# Mutating a minibinder against a DUF1850 protein

The target is the DUF1850 domain-containing protein from Marinospirillum alkaliphilum.

Target sequence: MRLPSKRLRYGSAAAGLLLTAILHWPVKGTALILEEGQCFFNPGHFTLHWLHSVEHEVWQEDYQRKDSGFLLTTTRFRTFGAGVPHDGDLELDAQGYINRSVHIHLPEINRTVSRLTETTLLVGEQPWPLFRWTGDYTNLQLHPARQVLWRHLFIKDYCHEQLGNNASR

Starting binder sequence: GISYDELIKLLLETGKDLVKKFNIDEKLYESFKKDLEKVKGSGDKEKILDVFIEFANQVSQLNGDGKEVMEVVKKVVDKFEKQ

Structure prediction before any mutation:
Amino acid sequence: MRLPSKRLRYGSAAAGLLLTAILHWPVKGTALILEEGQCFFNPGHFTLHWLHSVEHEVWQEDYQRKDSGFLLTTTRFRTFGAGVPHDGDLELDAQGYINRSVHIHLPEINRTVSRLTETTLLVGEQPWPLFRWTGDYTNLQLHPARQVLWRHLFIKDYCHEQLGNNASR
Amino acid sequence: GISYDELIKLLLETGKDLVKKFNIDEKLYESFKKDLEKVKGSGDKEKILDVFIEFANQVSQLNGDGKEVMEVVKKVVDKFEKQ
Repeated sequence: MRLPSKRLRYGSAAAGLLLTAILHWPVKGTALILEEGQCFFNPGHFTLHWLHSVEHEVWQEDYQRKDSGFLLTTTRFRTFGAGVPHDGDLELDAQGYINRSVHIHLPEINRTVSRLTETTLLVGEQPWPLFRWTGDYTNLQLHPARQVLWRHLFIKDYCHEQLGNNASR
Repeated sequence: GISYDELIKLLLETGKDLVKKFNIDEKLYESFKKDLEKVKGSGDKEKILDVFIEFANQVSQLNGDGKEVMEVVKKVVDKFEKQ
């Protein structure tokens, strides 16, 4: 005899409670605050990329998220004409960039965006061209954050909306 | 709005204030001054503002008070954009 019994109801109730608990599990990530809106991304490594305002050469900063902030681990720039820094460990890569190893801890990242420097965030391999998404001379902020799993999976923030718009071009 | 020469003066004074307030390495301030001299003759307010903004972003990177640094930058930008 099959009963749609207390045992089946209890199993369904237990599964429902488990799913609810899973969906409220906090995902660790990074919040990006722009004037246009807030964004969230999960990768713990990211690169800040811009053009130097005078030399027009690419400059990069590699960051690793920590519980209390970020660790700046590497800066990259081209050597030619700039002189050689005396601090940090220097390594020339195959593309001619100097990689400078550093250990700078920041509780958060605060920067001003400018279209002439083409400020871009690299999240994984995906460019987020922030200079196109926010106004000139506006401030951005990055800080460690948590987002419940259901929001992470199902809610598009401003940045992910902008990524979708760029993909259609 | 702010004249070109007034903006240059504001940027140099504000840069000096940032160096004092946040105990910034002289090499970084000297680099800012060099970059400013390279674009100073252009007559382009956006170019000289961008040199300052890049300097201020580096200052923000070097200390835990980056939010305060950006408040200083916003005041400069407000004076630039008041036209």

All structures and outcomes described here are computed predictions, plausible but not verified by measurement.

1. Q: The binder's Phe80, in helix 4, rests against target Tyr137. Would dropping Phe80Trp mean missing a better binder? A: No, drop it; predicted binding declines. Tryptophan still meets Tyr137, while binder Asp50 gains a hydrogen bond to that tyrosine and binder Glu54 loses one to target Trp50. This exchange does not clearly explain the decline.

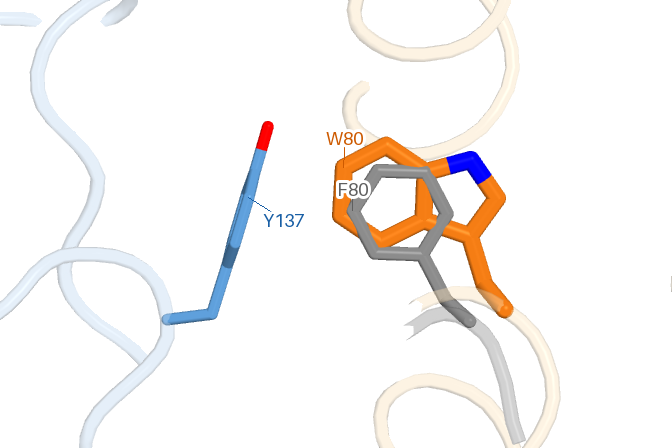
Phe80Trp beside target Tyr137, with the old side chain gray, the new one orange and target residues blue. Dashes in these pictures mark polar contacts in a single prediction; the discussion ignores those that don't recur across predictions.

2. Q: Binder Met70, in helix 4, lies across target Asn110, Arg111, Thr112 and Asn139. True or false: Met70Thr would favor binding. A: False; it is predicted to disfavor binding. Threonine keeps only the Asn139 contact, probably because its short, branched side chain cannot span the target's strands as the long, flexible methionine does.

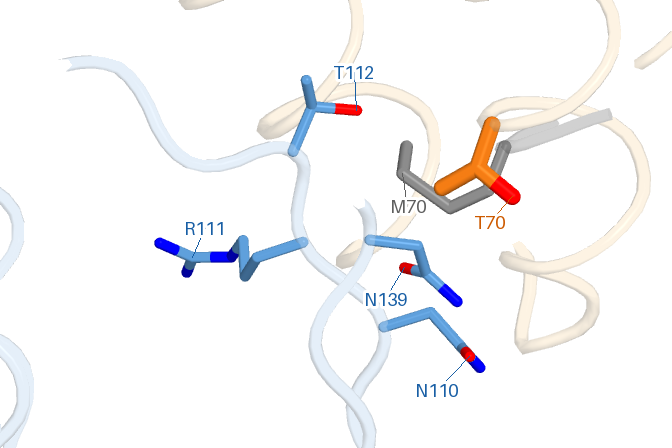
Met70Thr with target Asn110, Arg111, Thr112 and Asn139.

3. Q: Binder Leu49, in helix 3, touches target Tyr137, and binder Met70 spans the strands as before. Do Leu49Tyr and Met70Leu together affect binding? A: They seem to: modelled binding weakens sharply. The new tyrosine still touches Tyr137, and binder Asp50 gains a hydrogen bond there, but the new leucine misses target Thr112. Threonine also misses Thr112, so that contact may matter, though the added bulk at position 49 could share the blame.

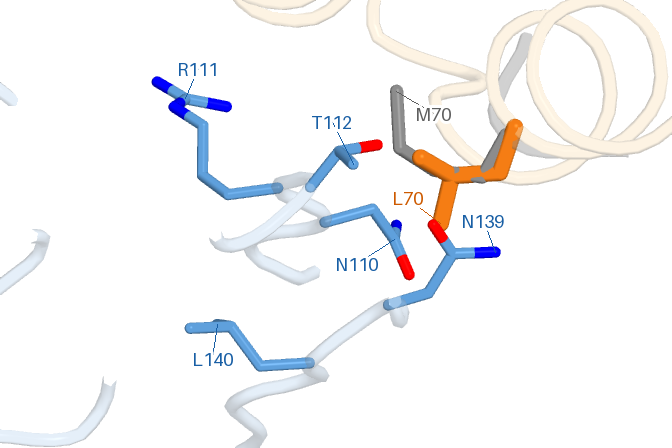
Met70Leu with target Asn110, Arg111, Thr112 and Asn139.

4. Q: In binder helix 4, Gly66 grazes target Asn110, and Lys67 brushes target Glu108, Asn110 and Gln141. Where does the Gly66Ala and Lys67Thr mutant land relative to the incumbent, the best design so far? A: Far below it in predicted binding. Alanine settles against Asn110, threonine only skims Glu108, and binder Met70 loses target Thr112. The pair may nudge that methionine out of place, and threonine also suits helices poorly.

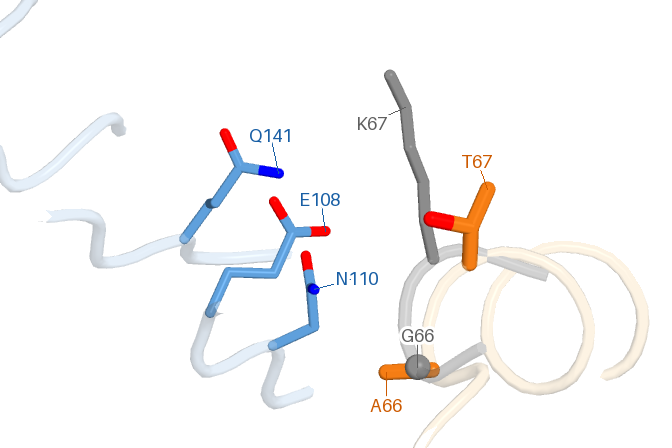
Gly66Ala and Lys67Thr with target Glu108, Asn110 and Gln141.

5. Q: In binder helix 3, Val51 skims target Ser53 and Val54, while Glu54 hydrogen-bonds to target Trp50 and Ser53 and leans on His52. Would passing over Val51Lys with Glu54Lys mean missing a better binder? A: No; predicted binding falls steeply. The lysines form salt bridges with target Glu55 and Glu57, respectively, but the pose shifts. Position 54 loses its hydrogen bonds, binder Asp35 and Lys38 leave target Val54, and binder Asp50 loses its bond to target Ser114. New charge pairs apparently cannot repay the disrupted fit around this target loop.

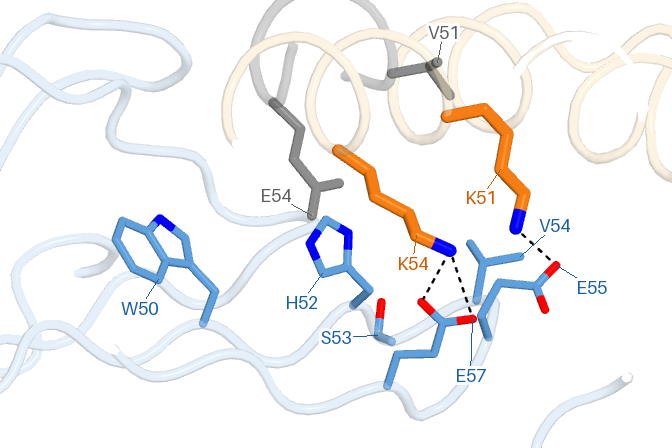
Val51Lys and Glu54Lys with target Trp50, His52, Ser53, Val54, Glu55 and Glu57.

6. Q: Binder Asp50, in helix 3, hydrogen-bonds to target Ser114 and rests on Leu116. True or false: Asp50Asn would favor binding. A: True; predicted binding improves, and this mutant becomes the incumbent. Asparagine keeps those contacts, touches target Thr117 and hydrogen-bonds to target Tyr137. Binder Glu46 also bonds to Tyr137, although it nears the like-charged target Asp136, and binder Glu54 loses its bond to target Trp50. A neutral amide, able to donate as well as accept hydrogen bonds, probably suits this partly hydrophobic spot better than a charge.

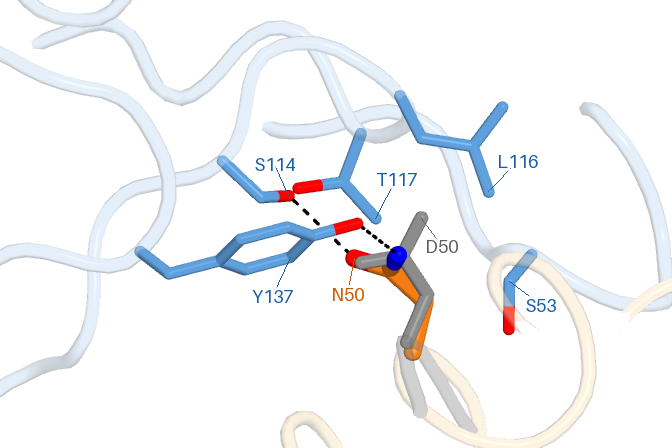
Asp50Asn with target Ser114, Leu116, Thr117 and Tyr137.

7. Q: In binder helix 3, Glu54 touches target His52 and bonds to Ser53, while Gln61 hydrogen-bonds to target Glu61 and lies against Leu72. Tell me whether Glu54Asp with Gln61Lys affects binding. A: It seems to: computed binding improves, and both mutations join Asp50Asn in the incumbent. Lysine forms a salt bridge with target Glu61 while keeping Leu72. The shorter aspartate still holds the side chain and backbone of Ser53. Binder Asp35 now bonds to target His52 and binder Val39 reaches target Val54, though binder Asn50 leaves target Thr117. Either the charge pair or a snugger fit at the loop could be responsible.

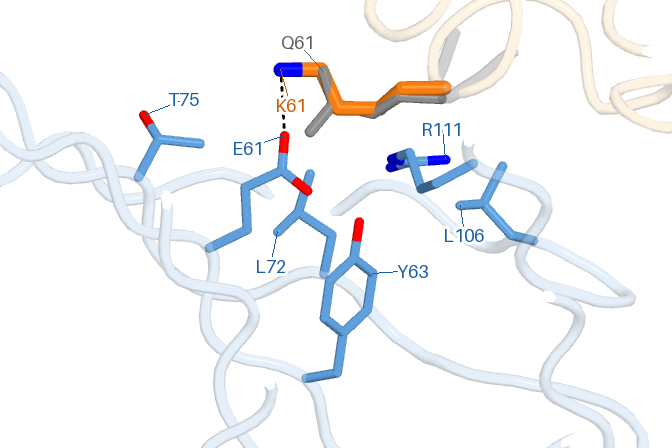
Gln61Lys with target Glu61, Tyr63, Leu72 and Arg111.

8. Q: Binder Glu46, in helix 3, bonds to and leans on target Tyr137 near Asp136, and binder Phe80 now only grazes that tyrosine. Where does the Glu46Pro and Phe80His mutant land relative to the incumbent? A: Far below it in the predictions. No reliable bound arrangement emerges, so there are no new contacts to interpret. Proline cannot replace the glutamate's hydrogen bond and may distort the helix, while the more polar histidine may loosen the binder's own packing.

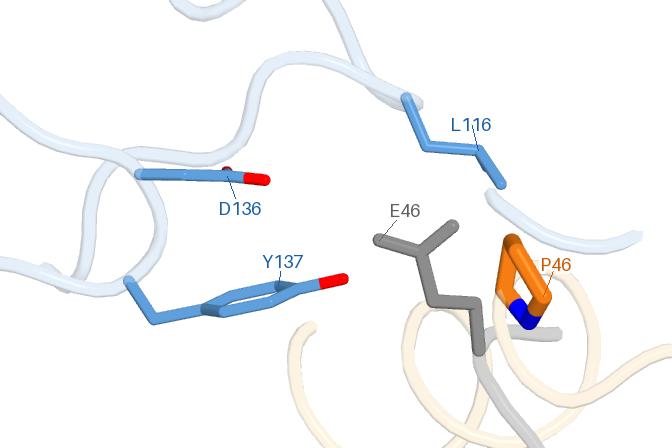
Glu46Pro, laid onto the incumbent's pose, with target Leu116, Asp136 and Tyr137.

9. Q: Binder Leu62, in helix 3, has no lasting contact with the target, and binder Lys67 brushes target Glu108, Asn110 and Gln141. Would dropping Leu62Tyr with Lys67Ala mean missing a better binder? A: No, it is predicted to bind about the same, so the incumbent stays. Tyrosine reaches target Ile104, alanine skims Glu108 and Asn110, and binder Ser60 gains a hydrogen bond to target Arg111. These added contacts appear to be worth little.

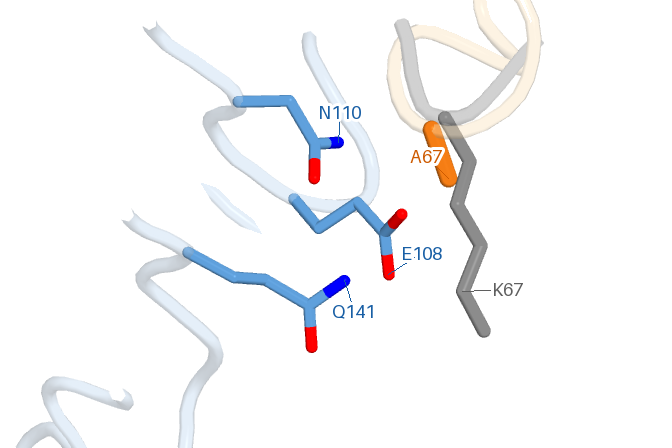
Lys67Ala with target Glu108, Asn110 and Gln141.

10. Q: Binder Asp35, in helix 2, hydrogen-bonds to target His52 and sits against Val54. True or false: Asp35Asn would favor binding. A: False; predicted binding is essentially unaffected. Asparagine keeps the Val54 contact but gives up the His52 bond, which suggests that this bond is dispensable.

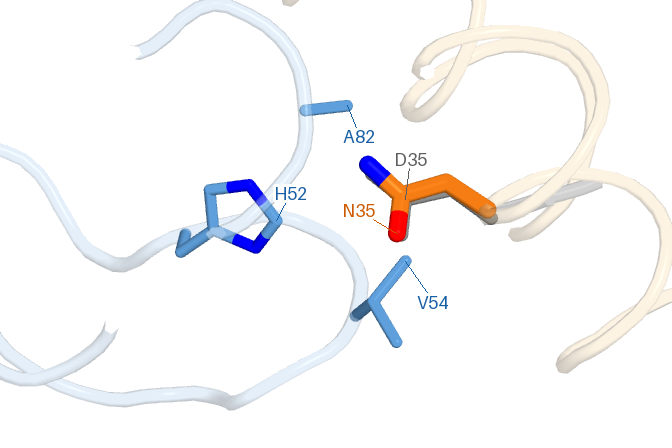
Asp35Asn with target His52, Val54 and Ala82.

11. Q: In binder helix 3, Gln58 lightly touches target Trp50, Trp59 and Glu61, while Leu62 has no regular target partner. Does Gln58Glu with Leu62Tyr affect binding? A: It doesn't appear to in the predictions. The new glutamate sits near the like charge of target Glu61, and this time the tyrosine finds no stable contact. Binder Asn50 gains a backbone hydrogen bond with target Ser53, and binder Ser60 and Lys61 engage target Arg111, the lysine leaving target Leu72. Small gains and losses may cancel.

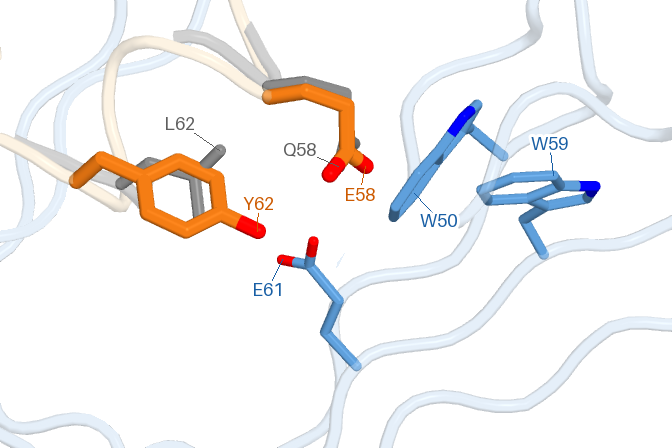
Gln58Glu and Leu62Tyr with target Trp50, Trp59 and Glu61.

12. Q: Gly64, in a binder loop, just reaches target Pro107. Where does Gly64Thr land relative to the incumbent? A: On par in predicted binding. Threonine makes no persistent target contact, and the loop seems to have room for its side chain.

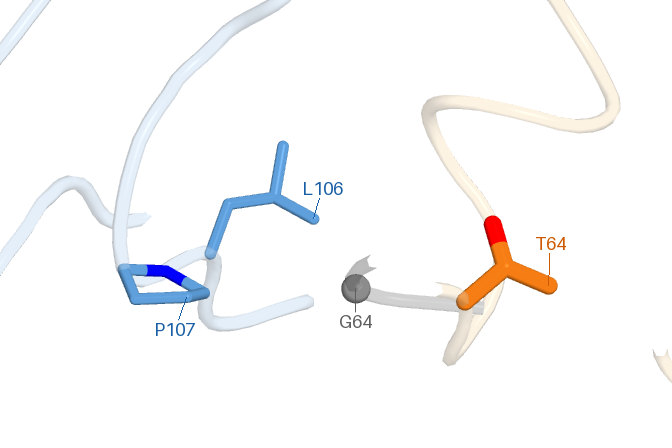
Gly64Thr with target Leu106 and Pro107.

13. Q: Binder Ser31, in helix 2, has no consistent contact with the target. Would leaving out Ser31Thr mean missing a better binder? A: No, expected binding is about the same. Threonine also stays unengaged. Binder Asp35 loses its bond to target His52, again at no evident cost.

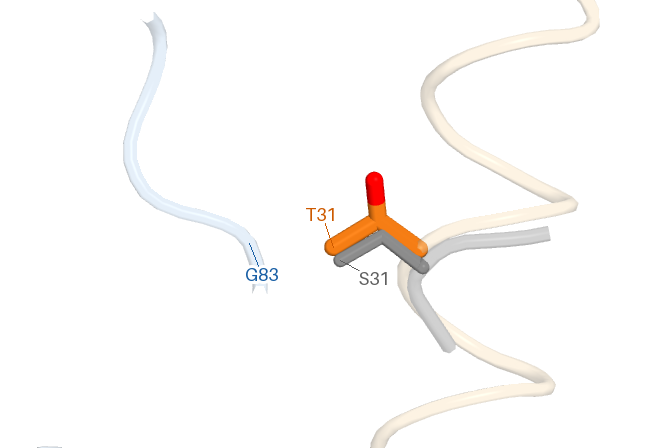
Ser31Thr with target Gly83.

14. Q: Binder Val39, in helix 2, meets target Val54, and binder Val77, in helix 4, meets target Tyr137. True or false: Val39Ser with Val77Met would favor binding. A: False; the pair is predicted to disfavor it. Methionine still touches Tyr137, but serine lets go of Val54, and binder Asp35 loses its bond to target His52. Since that bond seems dispensable, lost hydrophobic contact is a likelier cause, though crowding by methionine remains possible.

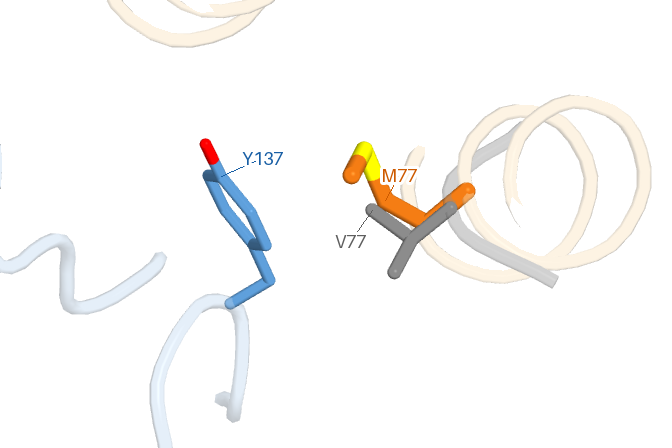
Val77Met with target Tyr137.

15. Q: Binder Val19 lies in helix 1, away from the target. Tell me whether Val19Ile affects binding. A: It doesn't appear to; modelled binding holds level. Isoleucine is likewise out of reach, and the binder presumably accommodates the extra carbon without altering its binding face.

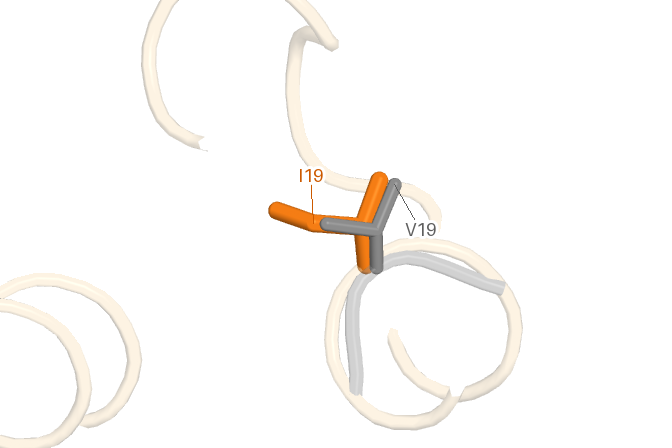
Val19Ile, with no target residue near enough to draw.

16. Q: Binder Lys67 makes only glancing contact with target Glu108, Asn110 and Gln141. Where does Lys67Ala alone land relative to the incumbent? A: On par, by prediction. Alanine still skims Glu108 and Asn110. The lysine seems unnecessary, so the fall in mutant 4 more likely reflects alanine at 66, threonine at 67, or both, than the loss of a positive charge.

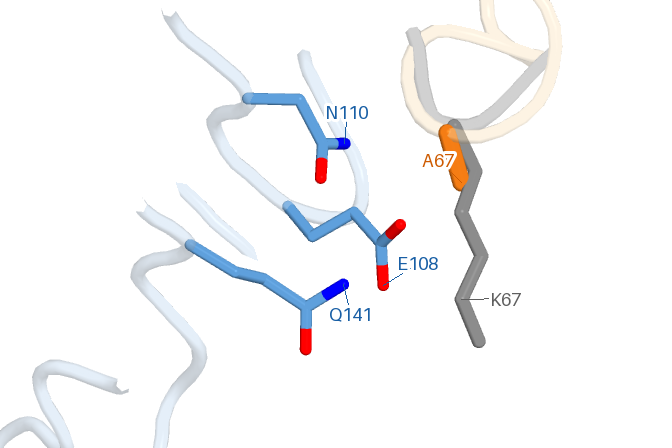
Lys67Ala beside target Glu108, Asn110 and Gln141.

17. Q: Binder Asp54 hydrogen-bonds to the side chain and backbone of target Ser53, and binder Glu81, in helix 4, grazes target Asp136 and Tyr137. Would dropping Asp54Asn with Glu81Leu mean missing a better binder? A: No, drop it; predicted binding declines. Asparagine abandons Ser53 and bonds to target His52, which binder Asp35 releases, while leucine finds no lasting target contact. A carboxylate probably accepts the serine's hydrogen bonds better than an amide, although Glu81Leu may contribute too.

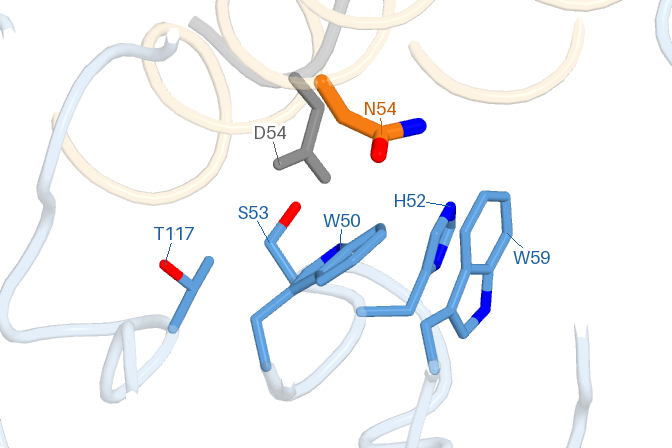
Asp54Asn with target Trp50, His52 and Ser53.

The best design overall is mutant 7, which carries Asp50Asn, Glu54Asp and Gln61Lys. It is predicted to bind far better than the start, with a confidently modelled interface.

Final binder sequence: GISYDELIKLLLETGKDLVKKFNIDEKLYESFKKDLEKVKGSGDKEKILNVFIDFANQVSKLNGDGKEVMEVVKKVVDKFEKQ

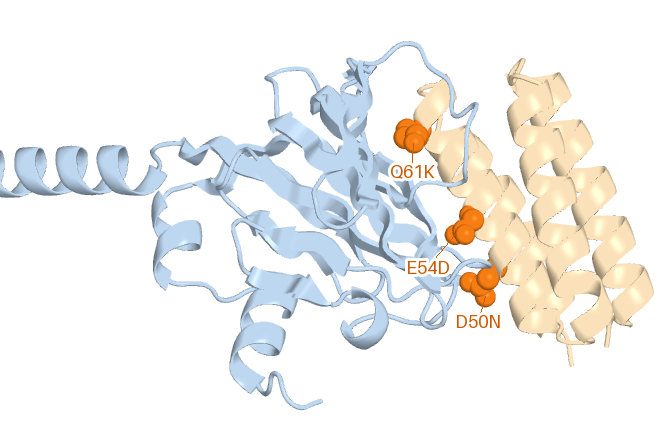
The final complex, with the target pale blue, the binder pale orange and the side chains changed from the start as orange spheres.

The predictions favor an interface centred on binder helix 3: a neutral amide at 50 for target Ser114 and Tyr137, a carboxylate at 54 for target Ser53, and a long, positive side chain at 61 for target Glu61 and Leu72. The evidence at 54 and 61 comes only from paired mutations. Binder Asn57 and Ser60 bond to the target backbone at Thr112 and Asn110, though neither is varied here.

Around these polar contacts, the predictions favor hydrophobic packing. Binder Met70 joins Ile53 and Val73 on target Thr112, and binder Leu49, Ile53 and Val77 gather around target Tyr137, to which binder Glu46 bonds. In helix 2, binder Val39 meets target Val54, and binder Lys38 pairs with target Glu55.

They disfavor threonine at binder position 70 and tryptophan at 80, along with combinations that pull position 70 off target Thr112, remove the acid at 54, make position 39 polar or put proline at 46. The mutations tried at 19, 31, 35, 58, 62 and 64, and alanine at 67, offer no clear predicted gain.